The target is Exosporium protein C from Cohnella.

Target sequence: MTRLLDARTSQNSSFARSLAIPLLPPSQEALFAVVGLNCLDPSGIVRAEFTASVSIQYEPGGLRDVTISVYRQLVRGNAALSGTVLVYTATLSEPTLVDASVRVFTVSGNDYDIPAEENSAVKYTVYVSGNATGMVRVGPESFSASLYCD

Starting binder sequence: MRRVSLKNFDELIAFLERLRDELSAAEDGGNAFLVAIEVDEDGRLNVYMYPGGSAPAAREQISQEIEFYRALAQ

Predicted complex (target, then binder):
Amino acid sequence: MTRLLDARTSQNSSFARSLAIPLLPPSQEALFAVVGLNCLDPSGIVRAEFTASVSIQYEPGGLRDVTISVYRQLVRGNAALSGTVLVYTATLSEPTLVDASVRVFTVSGNDYDIPAEENSAVKYTVYVSGNATGMVRVGPESFSASLYCD
Amino acid sequence: MRRVSLKNFDELIAFLERLRDELSAAEDGGNAFLVAIEVDEDGRLNVYMYPGGSAPAAREQISQEIEFYRALAQ
Repeated sequence: MTRLLDARTSQNSSFARSLAIPLLPPSQEALFAVVGLNCLDPSGIVRAEFTASVSIQYEPGGLRDVTISVYRQLVRGNAALSGTVLVYTATLSEPTLVDASVRVFTVSGNDYDIPAEENSAVKYTVYVSGNATGMVRVGPESFSASLYCD
Repeated sequence: MRRVSLKNFDELIAFLERLRDELSAAEDGGNAFLVAIEVDEDGRLNVYMYPGGSAPAAREQISQEIEFYRALAQ
């Protein structure tokens, strides 16, 4: 039987051009979202569904990549039940651009069969990175996650 | 990016409250940051600070972290 355990949203920025945070290559990850989800009395398979979105202004230039990475840690009280592990990554490659432009990079993903324990919590930390200069986080940015058991 | 290592939830919550107060005193986005918190194998709470977010969004994120770890401490 499917049951919603918890749902949370992290809204770092709601509006276009509300940010101006350069991506710092090579491959330095920048945090843009955090959620913690309670896992009370789970039964069956524990899974999460999530959506992440970042908005990138590109200066004119060659091919560039933007990557979103989602990490999970399982905790109970003051104890780590797991290390922090990468559970999802997605890359958008933008071709060579003549003019500056803005792209909204939105992804949906799942974290299936989470080894969660009774009365634990699932912590997601979400990062964005780029492989070159000339990319700026301009907003909006968000992450939402819903935790289920089946 | 700075890492601060804390021993327990009381230290963590006090540290987060100080960070939130600093954001409330700042008027521009130059001081805005988000925090990632990891519990390591020894039970220490490692706080990593990242430039990002508007000041209101950063204050909200820190408030959510305080609520989350207060609930875990009980």

All structures and binding effects described here are predictions, and none comes from a measurement.

## Step 1: F68K

Upon F68K, the complex is predicted to form far less readily. Phe68, on the binder's second helix, lies against the target's Gly36, Ala121 and Lys123, whereas the lysine variant cannot be placed reliably. Small residues leave room for a ring, and lysine probably covers them poorly while bringing like charges together.

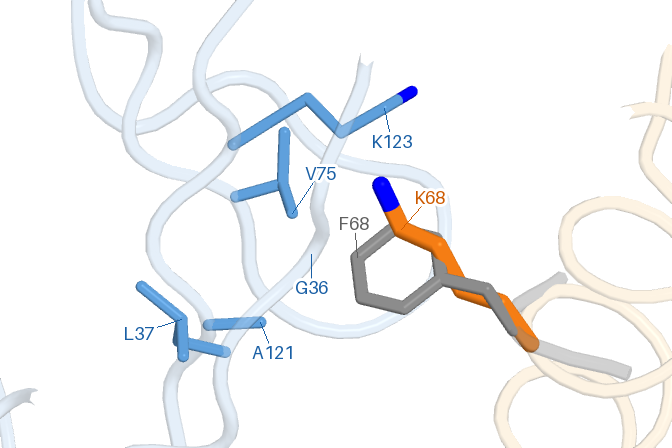
F68K overlaid on the earlier pose near Gly36, Ala121 and Lys123, with the old side chain gray, the new one orange and target residues blue. Here and below, any dashes link polar atoms that lie close in one sampled model; the description keeps to bonds found in a majority of the models.

## Step 2: Y50I

I'd call Y50I a heavy loser for predicted binding. Tyr50, on the binder's third strand, rests on the target's Ala30, Leu31 and Tyr127. With isoleucine, no dependable binding arrangement emerges. Both side chains are largely hydrophobic, so the ring's reach and flat shape may be what matters.

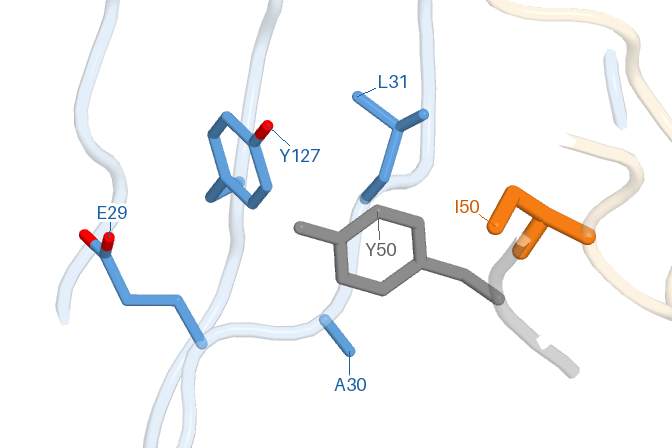
Y50I beside the target's Ala30, Leu31 and Tyr127.

## Step 3: L72Y

Predicted affinity after L72Y is sharply reduced. Leu72, on the binder's second helix, makes a nonpolar contact with the target's Val75. Tyrosine leaves the docking uncertain, perhaps because its long, rigid side chain crowds the site.

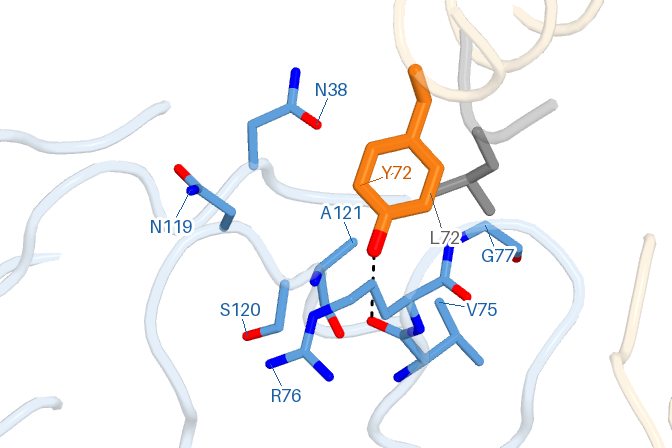
L72Y near the target's Val75, Gly77 and Ala121.

## Step 4: R59K

In the R59K variant, the modelled bond with the target is stronger than in the running best. Neither arginine nor lysine at this position on the binder's second helix keeps a contact with the target, so contacts do not explain the gain. R59K is carried forward.

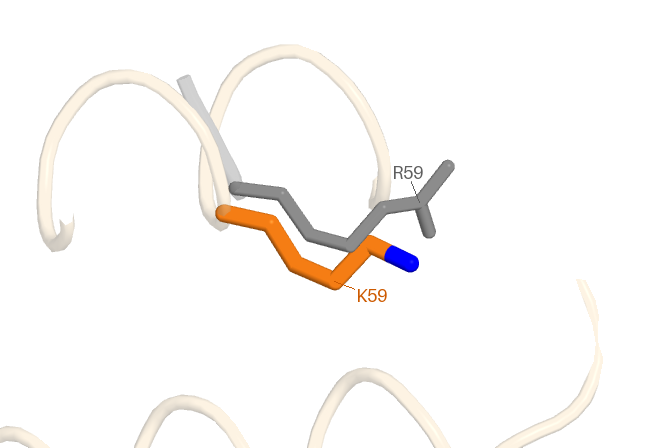
R59K, with no target residue close enough to draw.

## Step 5: E38K/A57L

With E38K/A57L in place, the target is predicted to be engaged far worse than by the running best. Glu38, on the binder's second strand, hydrogen-bonds to the target's Thr84, and Ala57, on the second helix, sits against the target's Asn12. The variant has no trustworthy placement. Charge reversal, added bulk or both could be responsible.

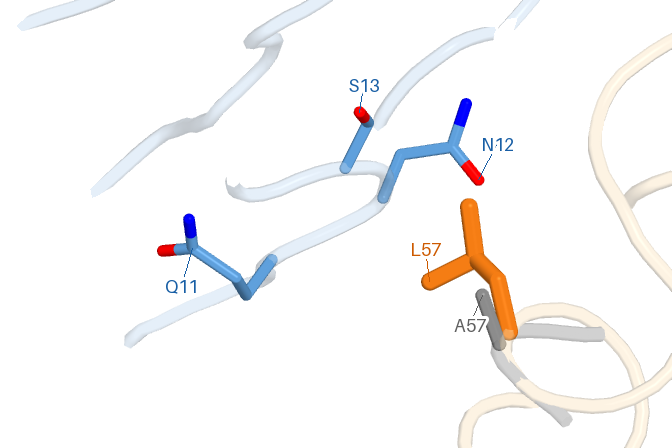
A57L overlaid on the earlier pose near the target's Gln11, Asn12 and Ser13.

## Step 6: V39I

Upon V39I, the modelled complex forms more readily. On the binder's second strand, isoleucine keeps valine's backbone hydrogen bond to the target's Gln73 and its contacts with Val75, Ala79 and Ala80. Both branched side chains suit a strand, and the extra carbon may fill this nonpolar patch more snugly. V39I joins R59K in the running best.

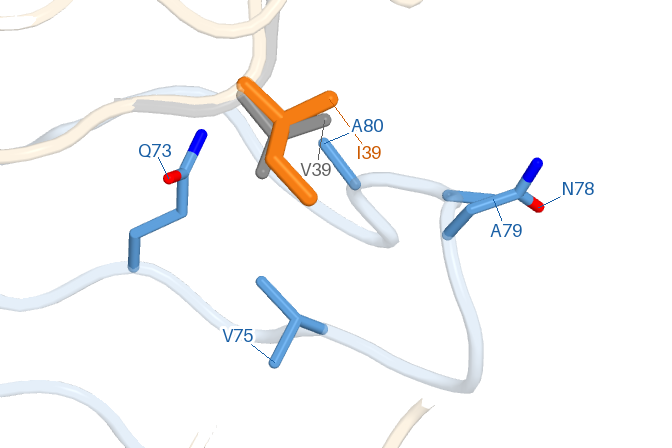
V39I among the target's Gln73, Val75, Ala79 and Ala80.

## Step 7: L34T

I'd call L34T a major loser for computed binding. Leu34, on the binder's second strand, touches the target's Leu31 and Phe32, but threonine keeps only Leu31. A shorter, more polar side chain probably leaves this hydrophobic surface poorly covered.

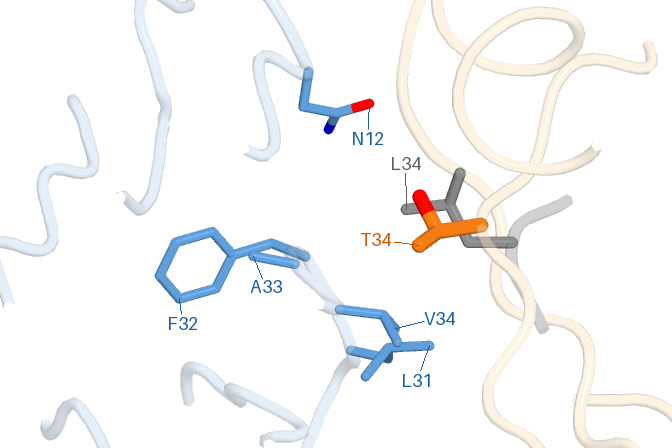
L34T beside the target's Leu31 and Phe32.

## Step 8: F9T/A57S

Expected affinity after F9T/A57S is essentially unchanged. On the binder's first helix, Phe9 leans on the target's loop residues Gly77 and Asn78, while Thr9 instead hydrogen-bonds to Asn78. The binder's Ser57 keeps alanine's contact with the target's Asn12 and adds hydrogen bonds to it, including to its backbone. Such bonds replace bonds to water, so they need not bring a net gain, and the two mutations might also offset each other. Neither is kept.

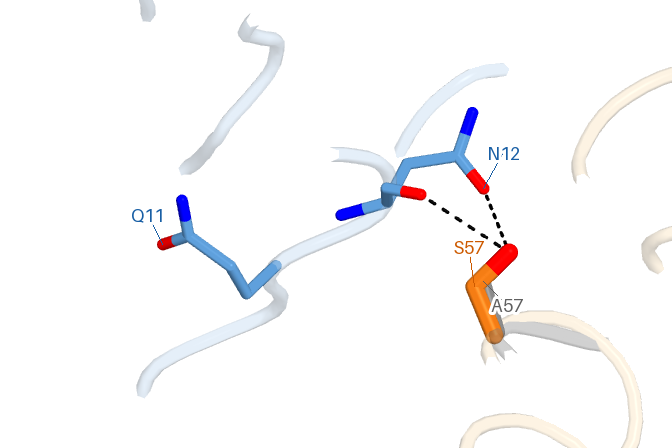
A57S next to the target's Gln11 and Asn12.

## Step 9: V35A/E65A

In the V35A/E65A variant, the predicted bond is much weaker than in the running best. Val35, on the binder's second strand, only grazes the target's Leu31 and Val34, while Glu65, on the second helix, forms a salt bridge with the target's Lys123. With both shortened, the docking is unresolved. Losing the charge pair is a plausible cause, but trimming Val35 could also loosen the binder's fold.

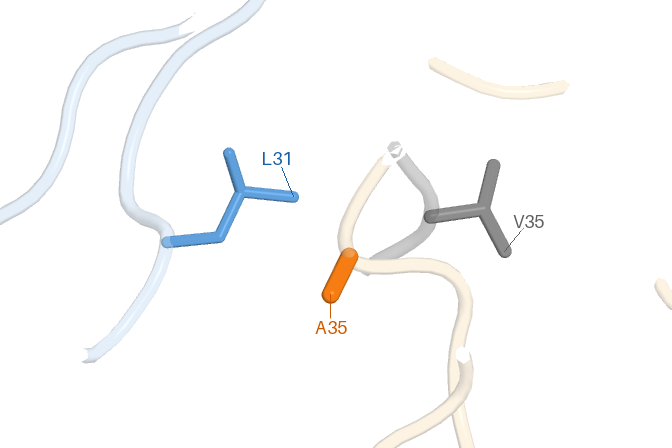
V35A overlaid on the earlier pose near the target's Leu31.

## Step 10: Y50F

With Y50F in place, the target is modelled as engaged about as well as by the running best. The binder's Phe50 preserves the contacts with the target's Ala30, Leu31 and Tyr127. Alongside Y50I, this suggests that the ring matters and the hydroxyl is dispensable. Tyr50 stays.

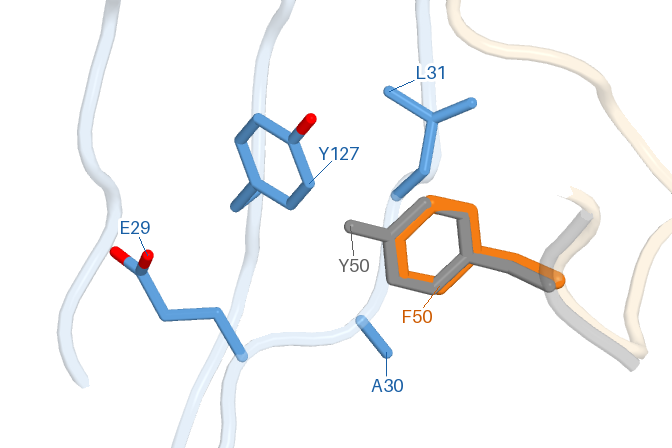
Y50F against the target's Ala30, Leu31 and Tyr127.

## Step 11: Y69M

Upon Y69M, the complex is expected to form much less readily. Tyr69, on the binder's second helix, hydrogen-bonds to the target's Lys123, and the methionine variant finds no convincing fit. Here the hydroxyl may well matter, although the mutation removes the ring too.

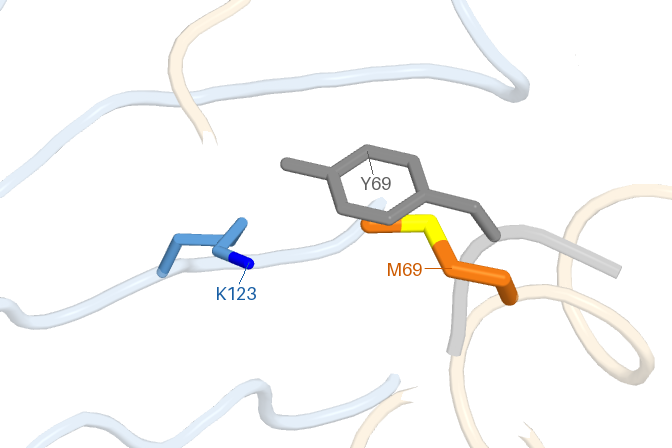
Y69M near the target's Lys123.

## Step 12: Y50R/Q64S

I'd call Y50R/Q64S a big loser for predicted binding. The binder's Tyr50 covers the target's Ala30, Leu31 and Tyr127, while Gln64, on the second helix, just brushes the target's Thr9 and Val34. The variant's placement is unreliable. Charged arginine on a nonpolar patch is the likelier cause, though Q64S may contribute.

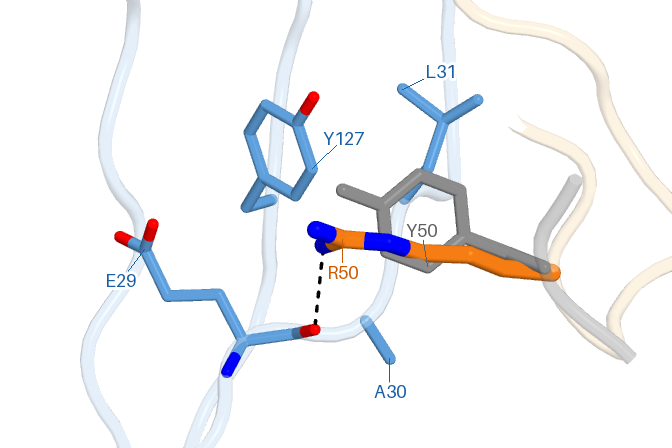
Y50R near the target's Ala30, Leu31 and Tyr127.

## Step 13: F68N

Computed affinity after F68N is greatly reduced. In the running best, the binder's Phe68 reaches the target's Val75 as well as Gly36, Ala121 and Lys123. Asparagine gives no credible docking. It is uncharged, so repulsion cannot be the whole story at this position, and lost nonpolar bulk seems important.

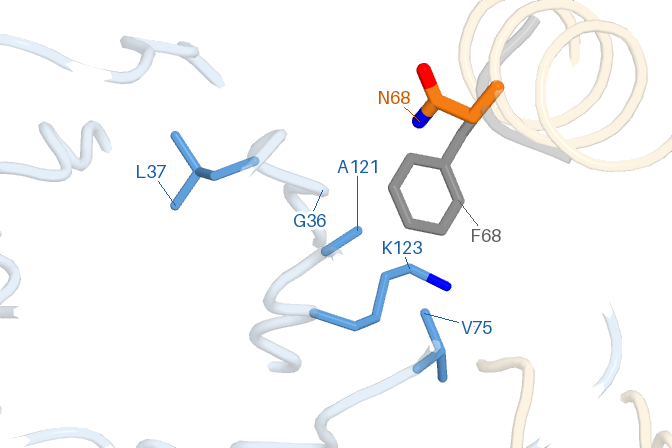
F68N overlaid on the earlier pose near the target's Gly36, Val75, Ala121 and Lys123.

## Step 14: F68E

In the F68E variant, the expected bond is far weaker than in the running best. Glutamate could in principle pair with the target's Lys123, yet no dependable arrangement replaces the ring's contacts. Positive, neutral and negative polar replacements all fare badly, which points to a need for hydrophobic coverage.

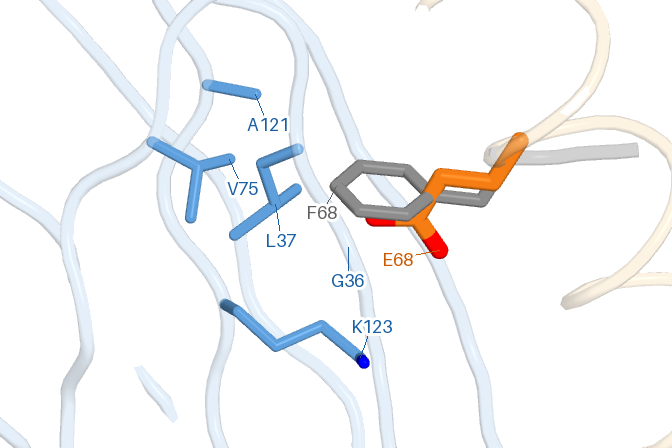
F68E overlaid on the earlier pose near the target's Gly36, Val75, Ala121 and Lys123.

## Step 15: E65K

With E65K in place, predicted engagement of the target is much worse than in the running best. A positive charge replaces the salt-bridge partner of the target's Lys123, and the binder can no longer be placed with confidence. This single mutation supports a preference for an acid here, as V35A/E65A suggested.

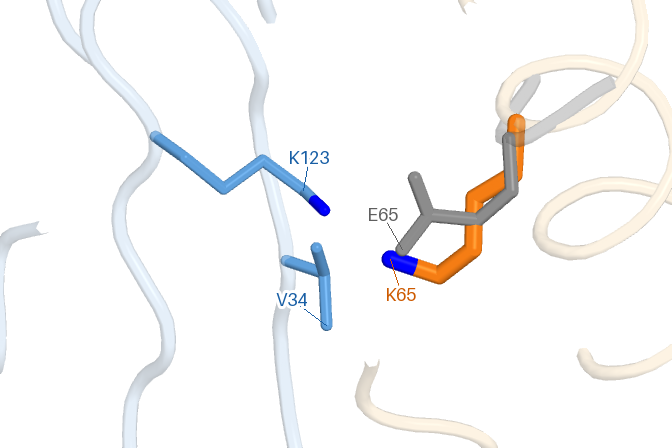
E65K overlaid on the earlier pose near the target's Val34 and Lys123.

## Step 16: L34H

Upon L34H, the computed complex forms far less readily. The binder's His34 touches and hydrogen-bonds to the target's Asn12, giving up leucine's contacts with Leu31 and Phe32. The binder's Phe68 also loses the target's Val75. As with threonine, a polar side chain seems a poor exchange for hydrophobic contact, even with a new hydrogen bond.

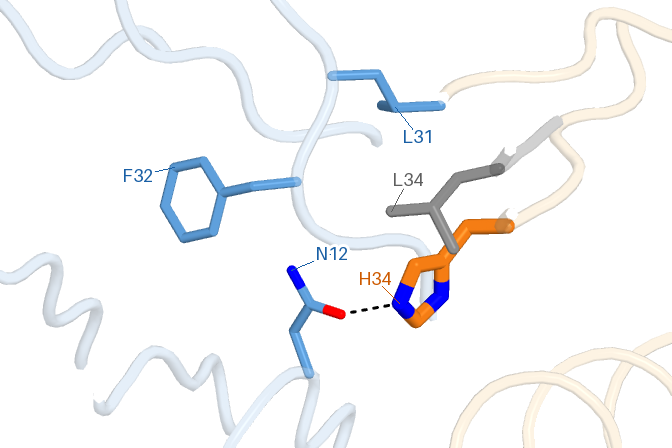
L34H among the target's Asn12, Leu31 and Phe32.

## Step 17: G53E

I'd call G53E a loser for modelled binding. Gly53, in a binder loop, skims the target's Asn12, Leu19 and Ile21, while glutamate settles against Leu19. A charge beside leucine may be costly, or the loop may need glycine's backbone freedom.

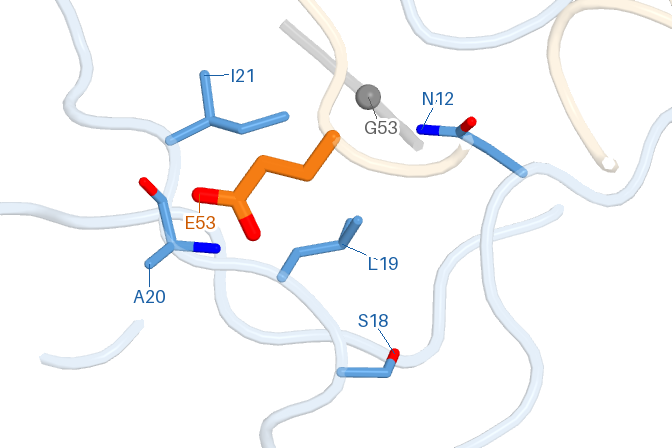
G53E near the target's Asn12, Leu19 and Ile21.

## Step 18: F9I/V35L

Predicted affinity after F9I/V35L is improved. The binder's Ile9 drops phenylalanine's contact with the target's Gly77 but still touches Asn78 and adds a backbone hydrogen bond to it. The binder's Leu35, like valine, only grazes the target's Leu31 and Val34.

Elsewhere, the binder's Ile37 and Gly43 gain backbone hydrogen bonds to the target's Lys123 and Asn78 respectively, the latter restoring a bond of the starting design. The binder's Gln64 also bonds to the backbone of the target's Thr9. This suggests better seating overall, though neither mutation can be credited alone. Both are carried forward.

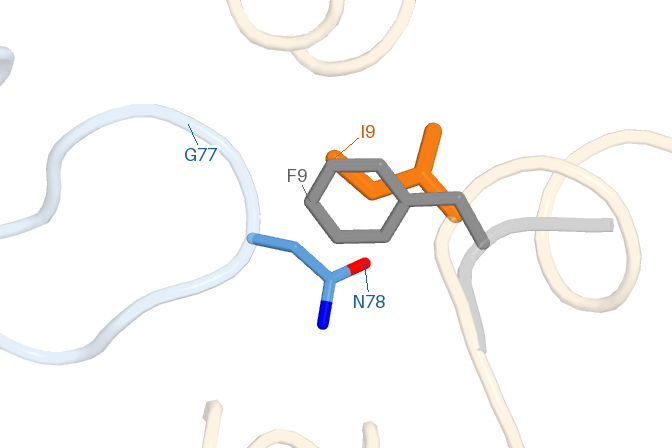
F9I beside the target's Gly77 and Asn78.

## Step 19: N46H

In the N46H variant, the computed bond is about as strong as in the running best. Neither asparagine nor histidine at this position on the binder's third strand holds a contact with the target, which fits the neutral result. Asn46 stays.

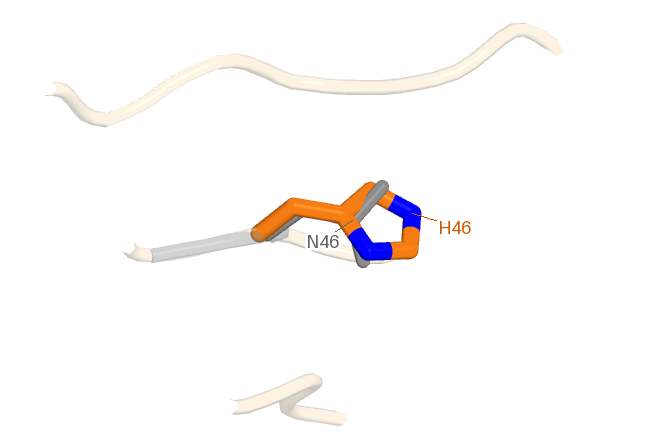
N46H, with no target residue near enough to draw.

## The final design

The overall best is F9I/V35L/V39I/R59K. It is predicted to bind far better than the starting design, with a confidently modelled interface.

Final binder sequence: MRRVSLKNIDELIAFLERLRDELSAAEDGGNAFLLAIEIDEDGRLNVYMYPGGSAPAAKEQISQEIEFYRALAQ

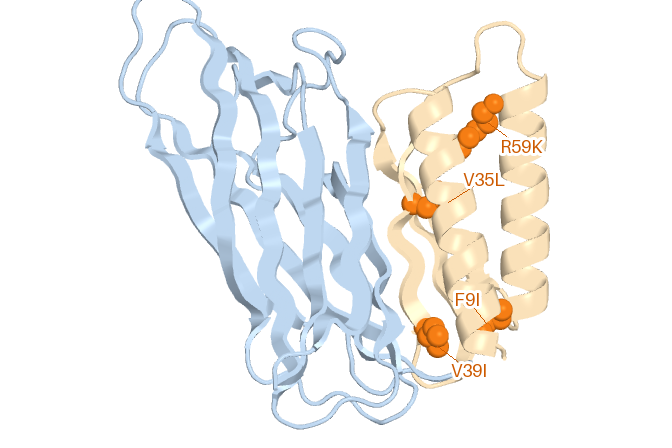
The whole final complex, with the target pale blue, the binder pale orange and side chains that differ from the start as orange spheres.

## What this target wants

The predictions favor well-fitted hydrophobic side chains on the binder. Phe68 covers the target's Gly36, Val75, Ala121 and Lys123. An aromatic ring at binder position 50, tyrosine or phenylalanine, suits the target's Ala30, Leu31 and Tyr127. The binder's Leu34 covers the target's Leu31 and Phe32, while its Ile39 and Leu72 both meet the target's Val75.

Among polar contacts, the predictions favor serving the target's Lys123 with an acid at binder position 65 and tyrosine at 69. The final model also links the binder's Glu38 to the target's Thr84 and its Glu67 to the target's Arg8, although neither is tested alone. Ile9 with Leu35 is favored as a pair, and Lys59 for reasons the contacts do not reveal.

On the binder, the predictions argue against polar residues at 34 and 68, lysine at 65, methionine at 69, tyrosine at 72, glutamate at 53 and loss of the ring at 50. They favor conservative changes that refine the fit while preserving hydrophobic coverage.